# A nanobody against macrophage migration inhibitory factor

The starting design was a 113-residue nanobody that lay across helices and adjoining loops of its target, macrophage migration inhibitory factor. All structures and binding effects described here were model predictions, and experiments might show otherwise.

Target sequence: MMPRFAIVMRTNIEKLDDKTTFLKNTSQYLSKRLETEEKSLSLELQTGVCIMRGGSMDKAFNIDIHHNTDSVDKVTKVQIAEDIATFINKELNINIDKTLVLFFDTRKCS

Starting nanobody: QVQLQESGGGLVQAGGSLRLSCAASGNTKYIYSMGWYRQAPGKEREFVAAISIVGRTYYADSVKGRFTISRDNAKNTVYLQMNSLKPEDTAVYYCASLLRRYWGQGTQVTVSS

Predicted complex (target, then binder):
């Protein structure tokens, strides 16, 4: 059974040149990184969000990963977070230390 | 569809060395990170080491300083250099993708005292 992911992305960048292209690229990237199919992903992007990270209003990116799989664990979270921060740096030119990746197991939520 | 194939296991004296290889084939664009797990008889499979496509490495505490993971992206192959082997390193070693959707069949490593 393919794991499902609901992914909410927020950034303080006001305008992306092409949100549709970013979402398509991100969907393809995440399906590979998370070892699932694009149809098992739900992506939401919010731009122009007011974000302070480490006392700075510099460009920042927050990503919440809601999942239903035991394969997201203490070891794999670190690897996924570092890979995603690298991807966001390449796509949006946001410093790696300004990307926050959080994981939520939907089987443990009420 | 990805296939992972381990090689390089065997019998070695304590203090010796082995080098394991894991070759990925098929739709390898779905394999960005690969790693090693091991399972001794009667124990749960445990994480050993992993390497990302950009070369960032991760190790279990029990193997730090003794094992080195590396990769050759042109060959889609990941290597585990195991030095200073101990009898407690005896296990079947498995190659796996990041989220463990894809596994190799395993290669036996036996360290005699």
């Amino acid at each position: 059974m393919m794991p499902r992911f609901a992914i909410v992305m927020r950034t303080n960048i006001e305008k992306l040149d092409d949100k549709t292209t970013f979402l398509k690229n991100t969907s393809q990237y995440l399906s590979k990184r998370l070892e699932t199919e694009e149809k098992s992903l739900s992506l939401e992007l919010q731009t122009g969000v007011c974000i302070m990270r480490g006392g700075s209003m510099d460009k920042a990116f927050n990503i919440d990963i809601h999942h239903n799989t035991d394969s997201v664990d203490k070891v794999t979270k670190v690897q996924i977070a570092e890979d995603i921060a690298t991807f966001i740096n390449k796509e949006l030119n946001i410093n790696i230390d300004k990307t926050l990746v959080l994981f939520f197991d939907t089987r443990k939520c009420s | 569809q990805v296939q992972l194939q381990e090689s390089g296991g065997g019998l070695v004296q304590a203090g010796g060395s082995l080098r394991l290889s894991c070759a990925a084939s098929g739709n390898t664009k779905y394999i960005y990170s690969m790693g090693w797990y091991r399972q001794a008889p009667g124990k749960e499979r445990e994480f050993v080491a992993a390497i990302s496509i950009v070369g960032r490495t991760y190790y279990a505490d029990s193997v730090k300083g003794r094992f080195t993971i590396s990769r050759d992206n042109a060959k889609n192959t990941v290597y585990l250099q195991m030095n200073s082997l101990k009898p407690e390193d005896t296990a079947v070693y498995y190659c796996a993708s990041l989220l463990r959707r894809y596994w190799g069949q395993g290669t036996q490593v036996t360290v005699s005292s």

Residues are numbered sequentially along each chain, without an antibody numbering scheme. In the binder's CDR1, Y32 rested against target Y29 and K32, and S33 hydrogen-bonded to target R33. In CDR2, R56 and Y58 converged on target E82, while framework residue F47 covered target V75. CDR3 gathered around target E35, with binder R100 reaching out to form a salt bridge with target D73. Each round altered the best design so far, called the parent sequence.

## The CDR1 and CDR3 contacts

In round 1, adding Y30N+R100L to the binder was predicted to make binding far weaker. Binder Y30 had only grazed target K32, whereas R100 had bonded to target D73 and the backbone of S71. Leucine can make neither bond, a plausible cause, although the variant could not be placed reliably on the target.

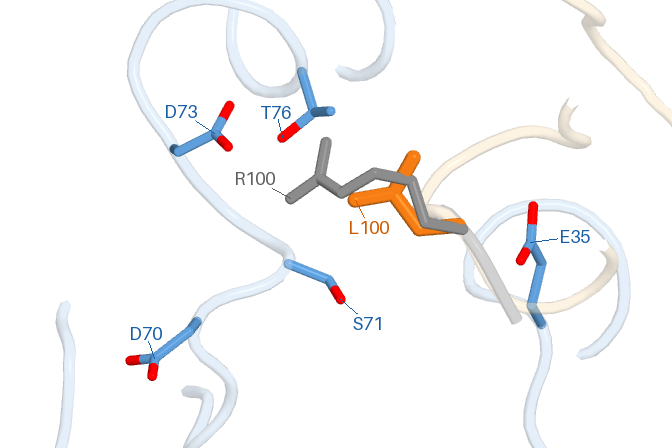
R100L, laid onto the parent's pose, with the old side chain gray, the new one orange and target E35, D70, S71, D73 and T76 blue. Throughout, dashed lines are the polar contacts of just the one model drawn; some don't hold up in repeat predictions, and the text doesn't count them.

With Y30E+Y32K in place in round 2, predicted binding was weaker than for the parent sequence. The binder gave up two aromatic rings, including the one lying against target Y29 and K32. Lost packing may have been responsible, but no dependable structure emerged to show the new contacts.

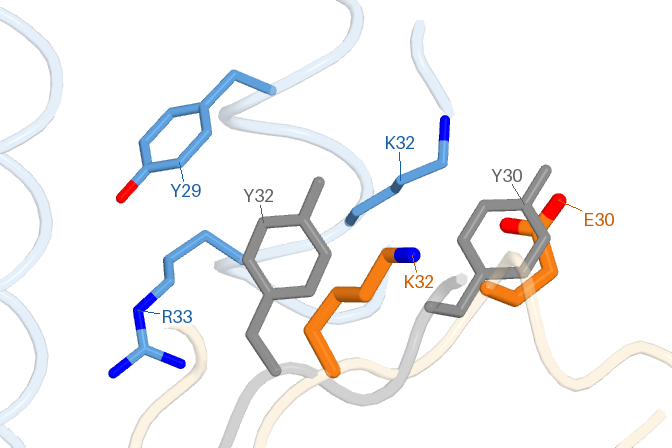
Y30E+Y32K beside target Y29, K32 and R33.

Following L98A+Y102W in round 3, the modelled complex showed improved binding, and the variant became the parent sequence. Binder A98 kept the backbone hydrogen bond to target E35 but shed leucine's packing against target R33, T76 and Q79. Binder S33 also lost its bond to target R33. Meanwhile, W102 settled against target E35, where tyrosine had made no lasting contact. Either the new packing or relief of crowding at position 98 could have outweighed the losses.

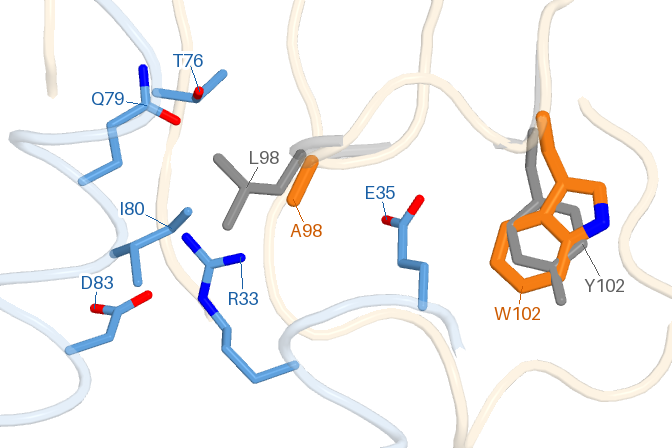
L98A+Y102W with target R33, E35, T76, Q79, I80 and D83.

## CDR2 and the acidic helix

Round 4 brought Y32W+V54E: a better binder by prediction, and the next parent sequence. Binder Y32 had by then touched target Y29, K32 and R33, and tryptophan retained Y29 and R33. Binder V54 had lacked a steady partner, whereas glutamate reached target T86, at the price of approaching the like charge of D83. The larger ring or the added reach presumably offset that repulsion.

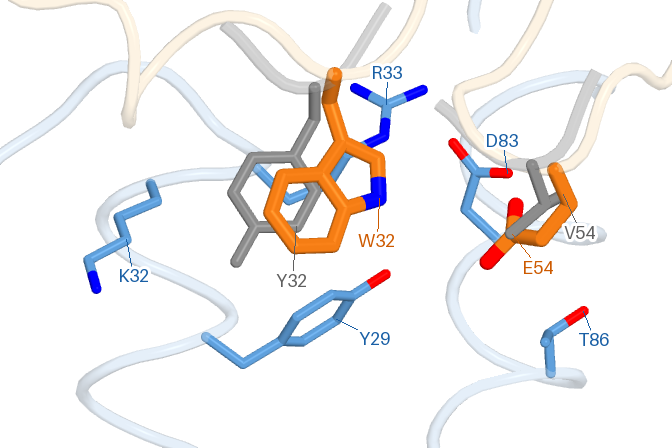
Y32W+V54E with target Y29, K32, R33, D83 and T86.

The Y30K+R56N variant of round 5 looked like a better binder in the predictions and replaced the parent sequence. Binder K30 kept tyrosine's contact with target K32 but not with E35. Binder R56 had formed salt bridges with target E82 and D83 and a hydrogen bond to T86; the shorter asparagine hydrogen-bonded to D83 and T86.

Nearby, binder S52 gained a bond to target D83 as binder S33 lost one, F47 reached target Q79, and W32 shifted from target Y29 and R33 to K32. A compact, neutral amide may have suited this acidic surface better than a long cation, although its effect was not separated from that of Y30K.

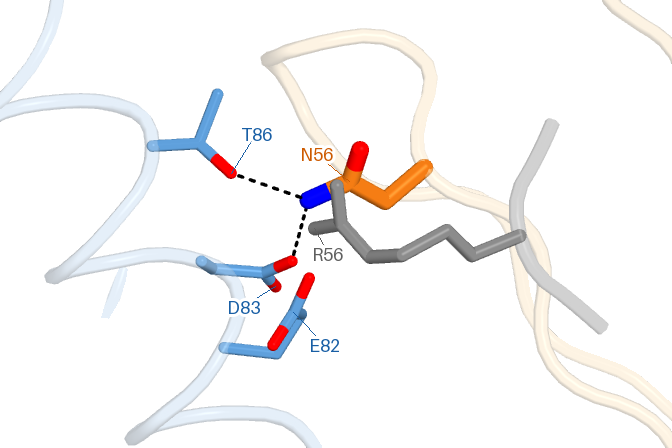
R56N beside target E82, D83 and T86.

## Polar contacts of CDR3 and CDR2

In round 6, the S97D+R100S variant was computed to engage the target far less strongly than the parent sequence did. Binder S97 had hydrogen-bonded to target E35, and R100 had paired with target D73. No trustworthy pose was found, but adding a carboxylate and removing a positive charge probably made CDR3 a poor match for these acidic loops.

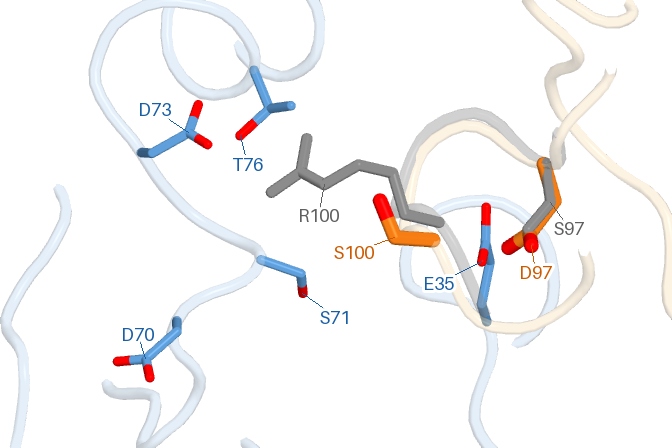
S97D+R100S, laid onto the parent's pose, with target E35, D70, S71, D73 and T76.

Introducing N56R+R101N in round 7 was expected to weaken binding greatly. The restored arginine paired with target E82 in place of asparagine's bonds to D83 and T86. Binder N101 still hydrogen-bonded to target E35, but lacked R101's backbone bonds and packing there. Binder E54 also left target Y29 for a salt bridge with K90. The new ion pairs apparently did not repay what was lost.

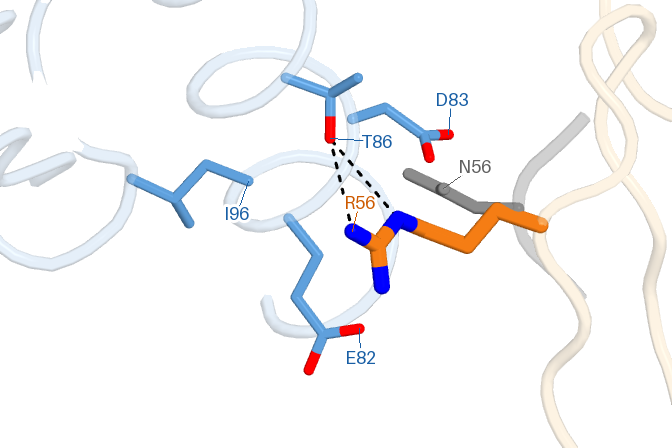
N56R with target E82, D83, T86 and I96.

With N56S+R101Y in round 8, modelled binding was far weaker than for the parent sequence, and the binder's placement was uncertain. Serine may have been too short to span target D83 and T86 as N56 had, while tyrosine lacked the charge that had complemented target E35.

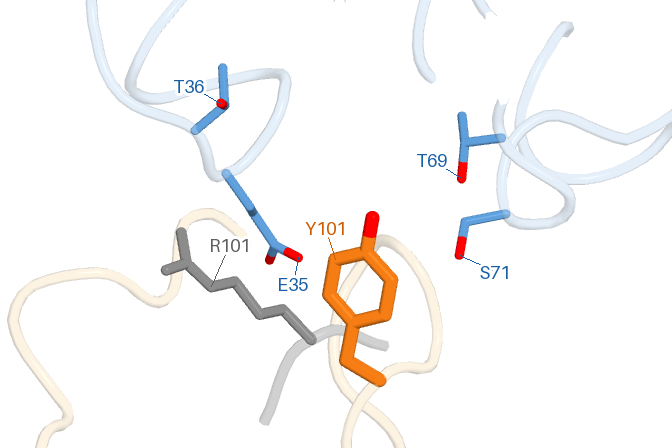
R101Y with target E35, T36, T69 and S71.

## The helical face and its margins

After K30G+Y58K in round 9, the complex showed severely impaired binding in the prediction. Binder K30 had leaned on target K32. Binder Y58 had lain across target Q79, E82 and D83, hydrogen-bonding to D83 and the Q79 backbone. A flexible lysine seemed unlikely to replace that flat, polar-tipped ring, though there was no reliable structure to confirm this.

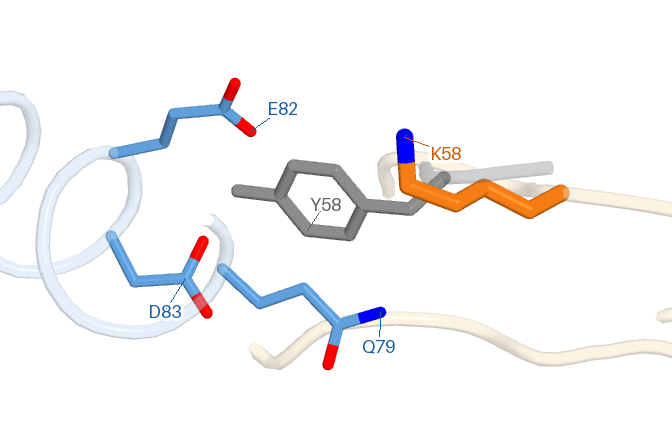
Y58K beside target Q79, E82 and D83.

Round 10 tested S52A+Y58W: a worse binder, as computed. Tryptophan covered the same target residues as tyrosine, but hydrogen-bonded to E82 instead of Q79 and D83. Alanine, having no hydroxyl, lost the bond from binder S52 to target D83, and binder E54 lost its hold on target Y29. Gains in CDR1, including a salt bridge from K30 to target E37, seemingly could not offset the disturbed CDR2 network.

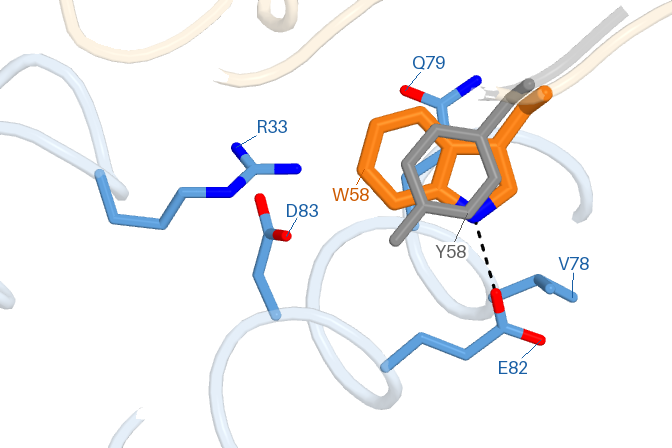
Y58W with target R33, V78, Q79, E82 and D83.

In round 11, the modelled I53N+R100S variant looked like a much worse binder than the parent sequence. Binder I53 had rested on target K32, whereas asparagine found no stable contact. S100 merely brushed target E35, and the salt bridge to target D73 was gone. Either loss could have mattered, and extra packing by binder W32 and L99 did not rescue the variant.

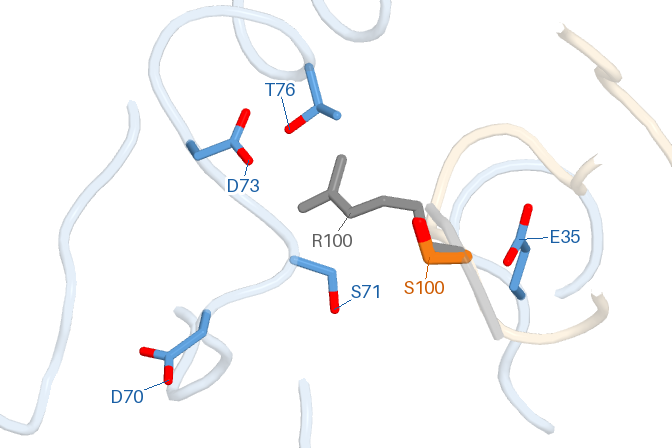
R100S with target E35, D70, S71, D73 and T76.

The S33Y+Y58T variant of round 12 was predicted to engage the target much less strongly than the parent sequence did. Binder S33 had sat against target R33, where a tyrosine might not fit, and threonine lacked the reach of Y58 across target Q79, E82 and D83. Both explanations remained tentative because the pose was unresolved.

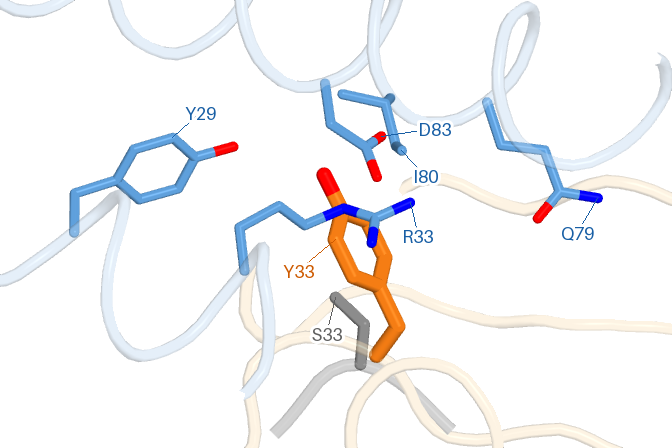
S33Y, laid onto the parent's pose, with target Y29, R33, Q79, I80 and D83.

Adding I31M+N56W in round 13 made computed binding far weaker. Methionine lost the faint contact of binder I31 with target K32. W56 lay against target E82 and kept a hydrogen bond to T86, but not to D83. Binder Y58 and F47 also lost, respectively, a backbone bond and packing at target Q79, suggesting that the bulky ring had displaced its neighbours.

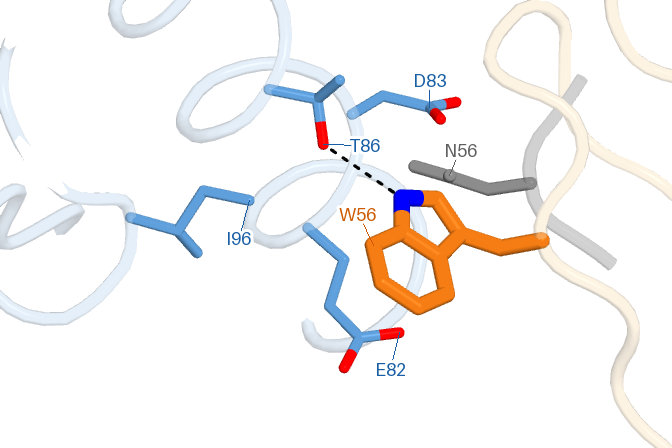
N56W with target E82, D83, T86 and I96.

## Small side chains facing target E35 and D83

With K30Q+S97Q in place in round 14, predicted binding fell far below that of the parent sequence. Binder K30 had touched target K32, and S97 had bonded to target E35. Glutamine can also donate a hydrogen bond, so its extra length at position 97 may have been the difficulty, but no convincing pose was available to test that idea.

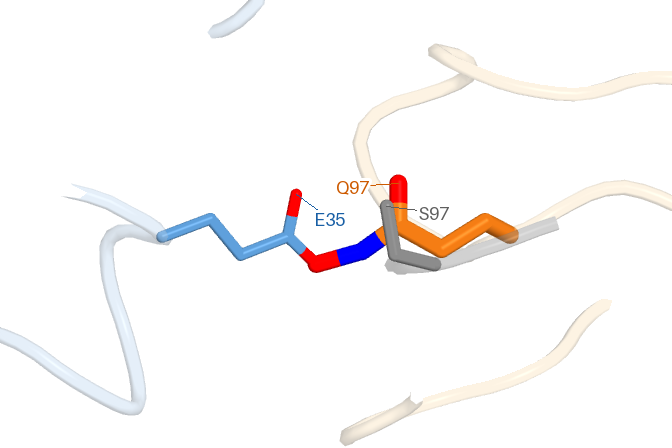
S97Q beside target E35.

Following I53F+A98E in round 15, the modelled complex showed greatly impaired binding and no settled arrangement. Phenylalanine enlarged a side chain already in contact with target K32. Glutamate put a negative charge on a residue whose backbone had bonded to target E35. Crowding and repulsion were both reasonable suspects.

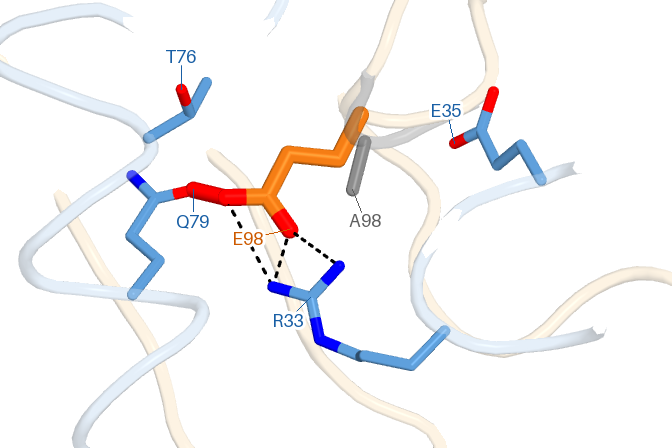
A98E with target R33, E35, T76 and Q79.

Round 16 introduced A50N+S52G: a far worse binder by prediction. Binder A50 had scarcely reached target Q79, and asparagine gained a hydrogen bond to it. Glycine, however, lost the bond from S52 to target D83, and binder E54 parted from target Y29. The same losses had accompanied S52A, hinting that the serine hydroxyl helped to position CDR2.

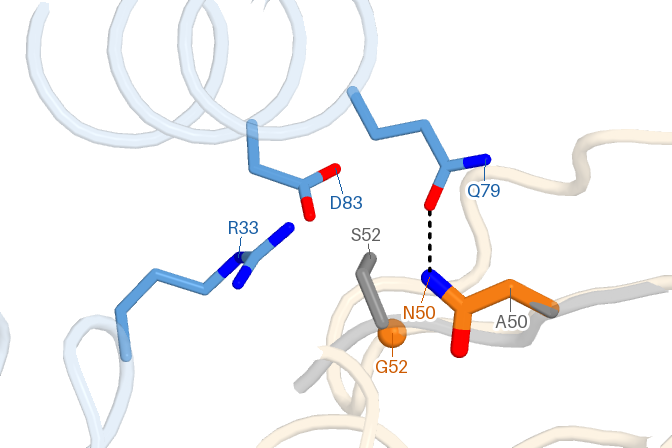
A50N+S52G with target R33, Q79 and D83.

## Nonpolar packing in CDR3 and CDR2

The L99D+R100H variant of round 17 appeared, in the predictions, a much poorer binder than the parent sequence. Binder L99 had nestled among target L34, E35, T76 and I80, a partly hydrophobic site where burying aspartate would probably be costly. Histidine, shorter and mostly neutral, was also unlikely to preserve R100's salt bridge to target D73. The new contacts could not be established.

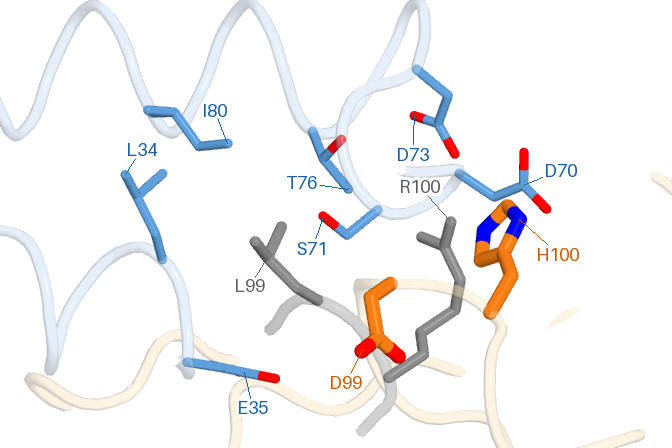
L99D+R100H with target L34, E35, D70, S71, D73, T76 and I80.

In round 18, the Y58M+W102V variant was computed to hold the target far less strongly than the parent sequence did. Methionine touched target V78 and Q79 but made none of tyrosine's hydrogen bonds, and valine lost W102's by then marginal contact with target E35. Binder R101 also lost packing and a backbone bond at E35 and approached the like charge of target R4. The damage may therefore have involved both loops.

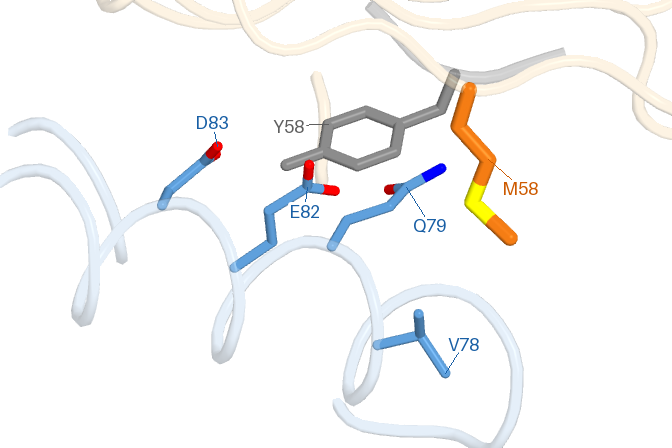
Y58M with target V78, Q79, E82 and D83.

Adding K30R+A98G in round 19 was expected to make binding much weaker. Arginine preserved the charge of binder K30 beside target K32, and glycine could in principle have kept A98's backbone bond to target E35. The earlier contacts thus did not explain the result, and the variant had no well-defined pose. Greater flexibility in CDR3 was one possibility.

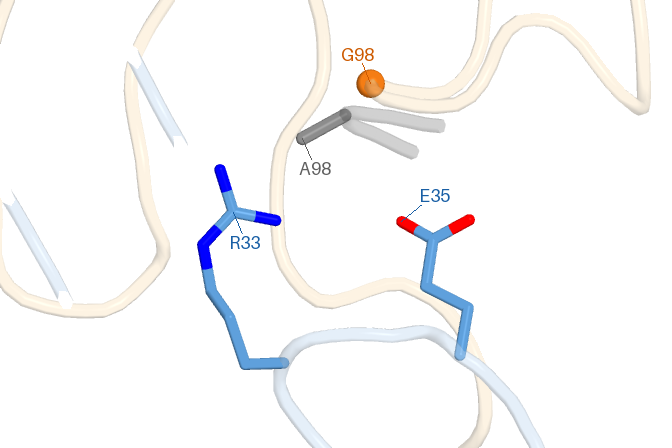
A98G beside target R33 and E35.

## The interface as a whole

The best design was the parent sequence established in round 5, carrying Y30K+Y32W+V54E+R56N+L98A+Y102W. It was predicted to bind far better than the starting nanobody, and its interface was modelled with confidence.

Final nanobody: QVQLQESGGGLVQAGGSLRLSCAASGNTKKIWSMGWYRQAPGKEREFVAAISIEGNTYYADSVKGRFTISRDNAKNTVYLQMNSLKPEDTAVYYCASALRRWWGQGTQVTVSS

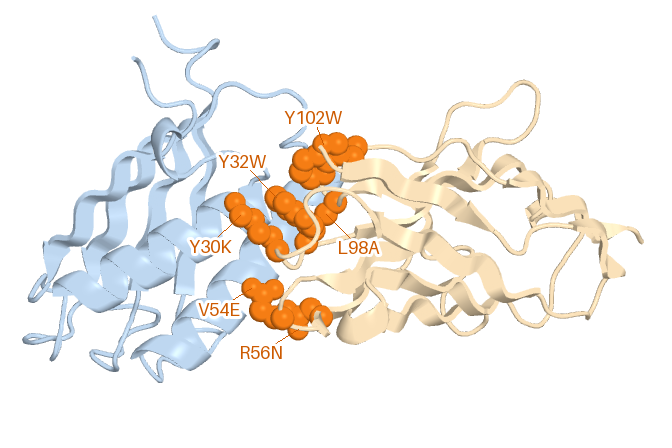
The whole final complex, with the target pale blue, the binder pale orange and the side chains that differ from the start as orange spheres.

Because substitutions always came in pairs, preferences at single positions remained inferences. In the binder's CDR3, the predictions favored a close fit around target E35: a small hydroxyl at 97, alanine at 98 and arginine at 101, supported by backbone hydrogen bonds. They also favored hydrophobic L99 against target L34 and I80, and a long, positive side chain at 100 to meet target D73.

On the acidic helix, the favored hydrogen-bond donors were neutral. Binder S52, N56 and Y58 all bonded to target D83, with tyrosine supplying a packing surface as well, while binder E54 reached target Y29 and T86. Binder K30, W32 and I53 surrounded target K32, small S33 fitted against target R33, and F47 covered target V75 and Q79.

The predictions disfavored variants that put acids at binder positions 97 to 99, replaced R100, R101 or Y58, removed the S52 hydroxyl, or added bulk at 33 or 56. Overall, they favored positive charge toward the target's acidic loops and well-fitted neutral donors toward its acidic helix, even where a salt bridge was available instead.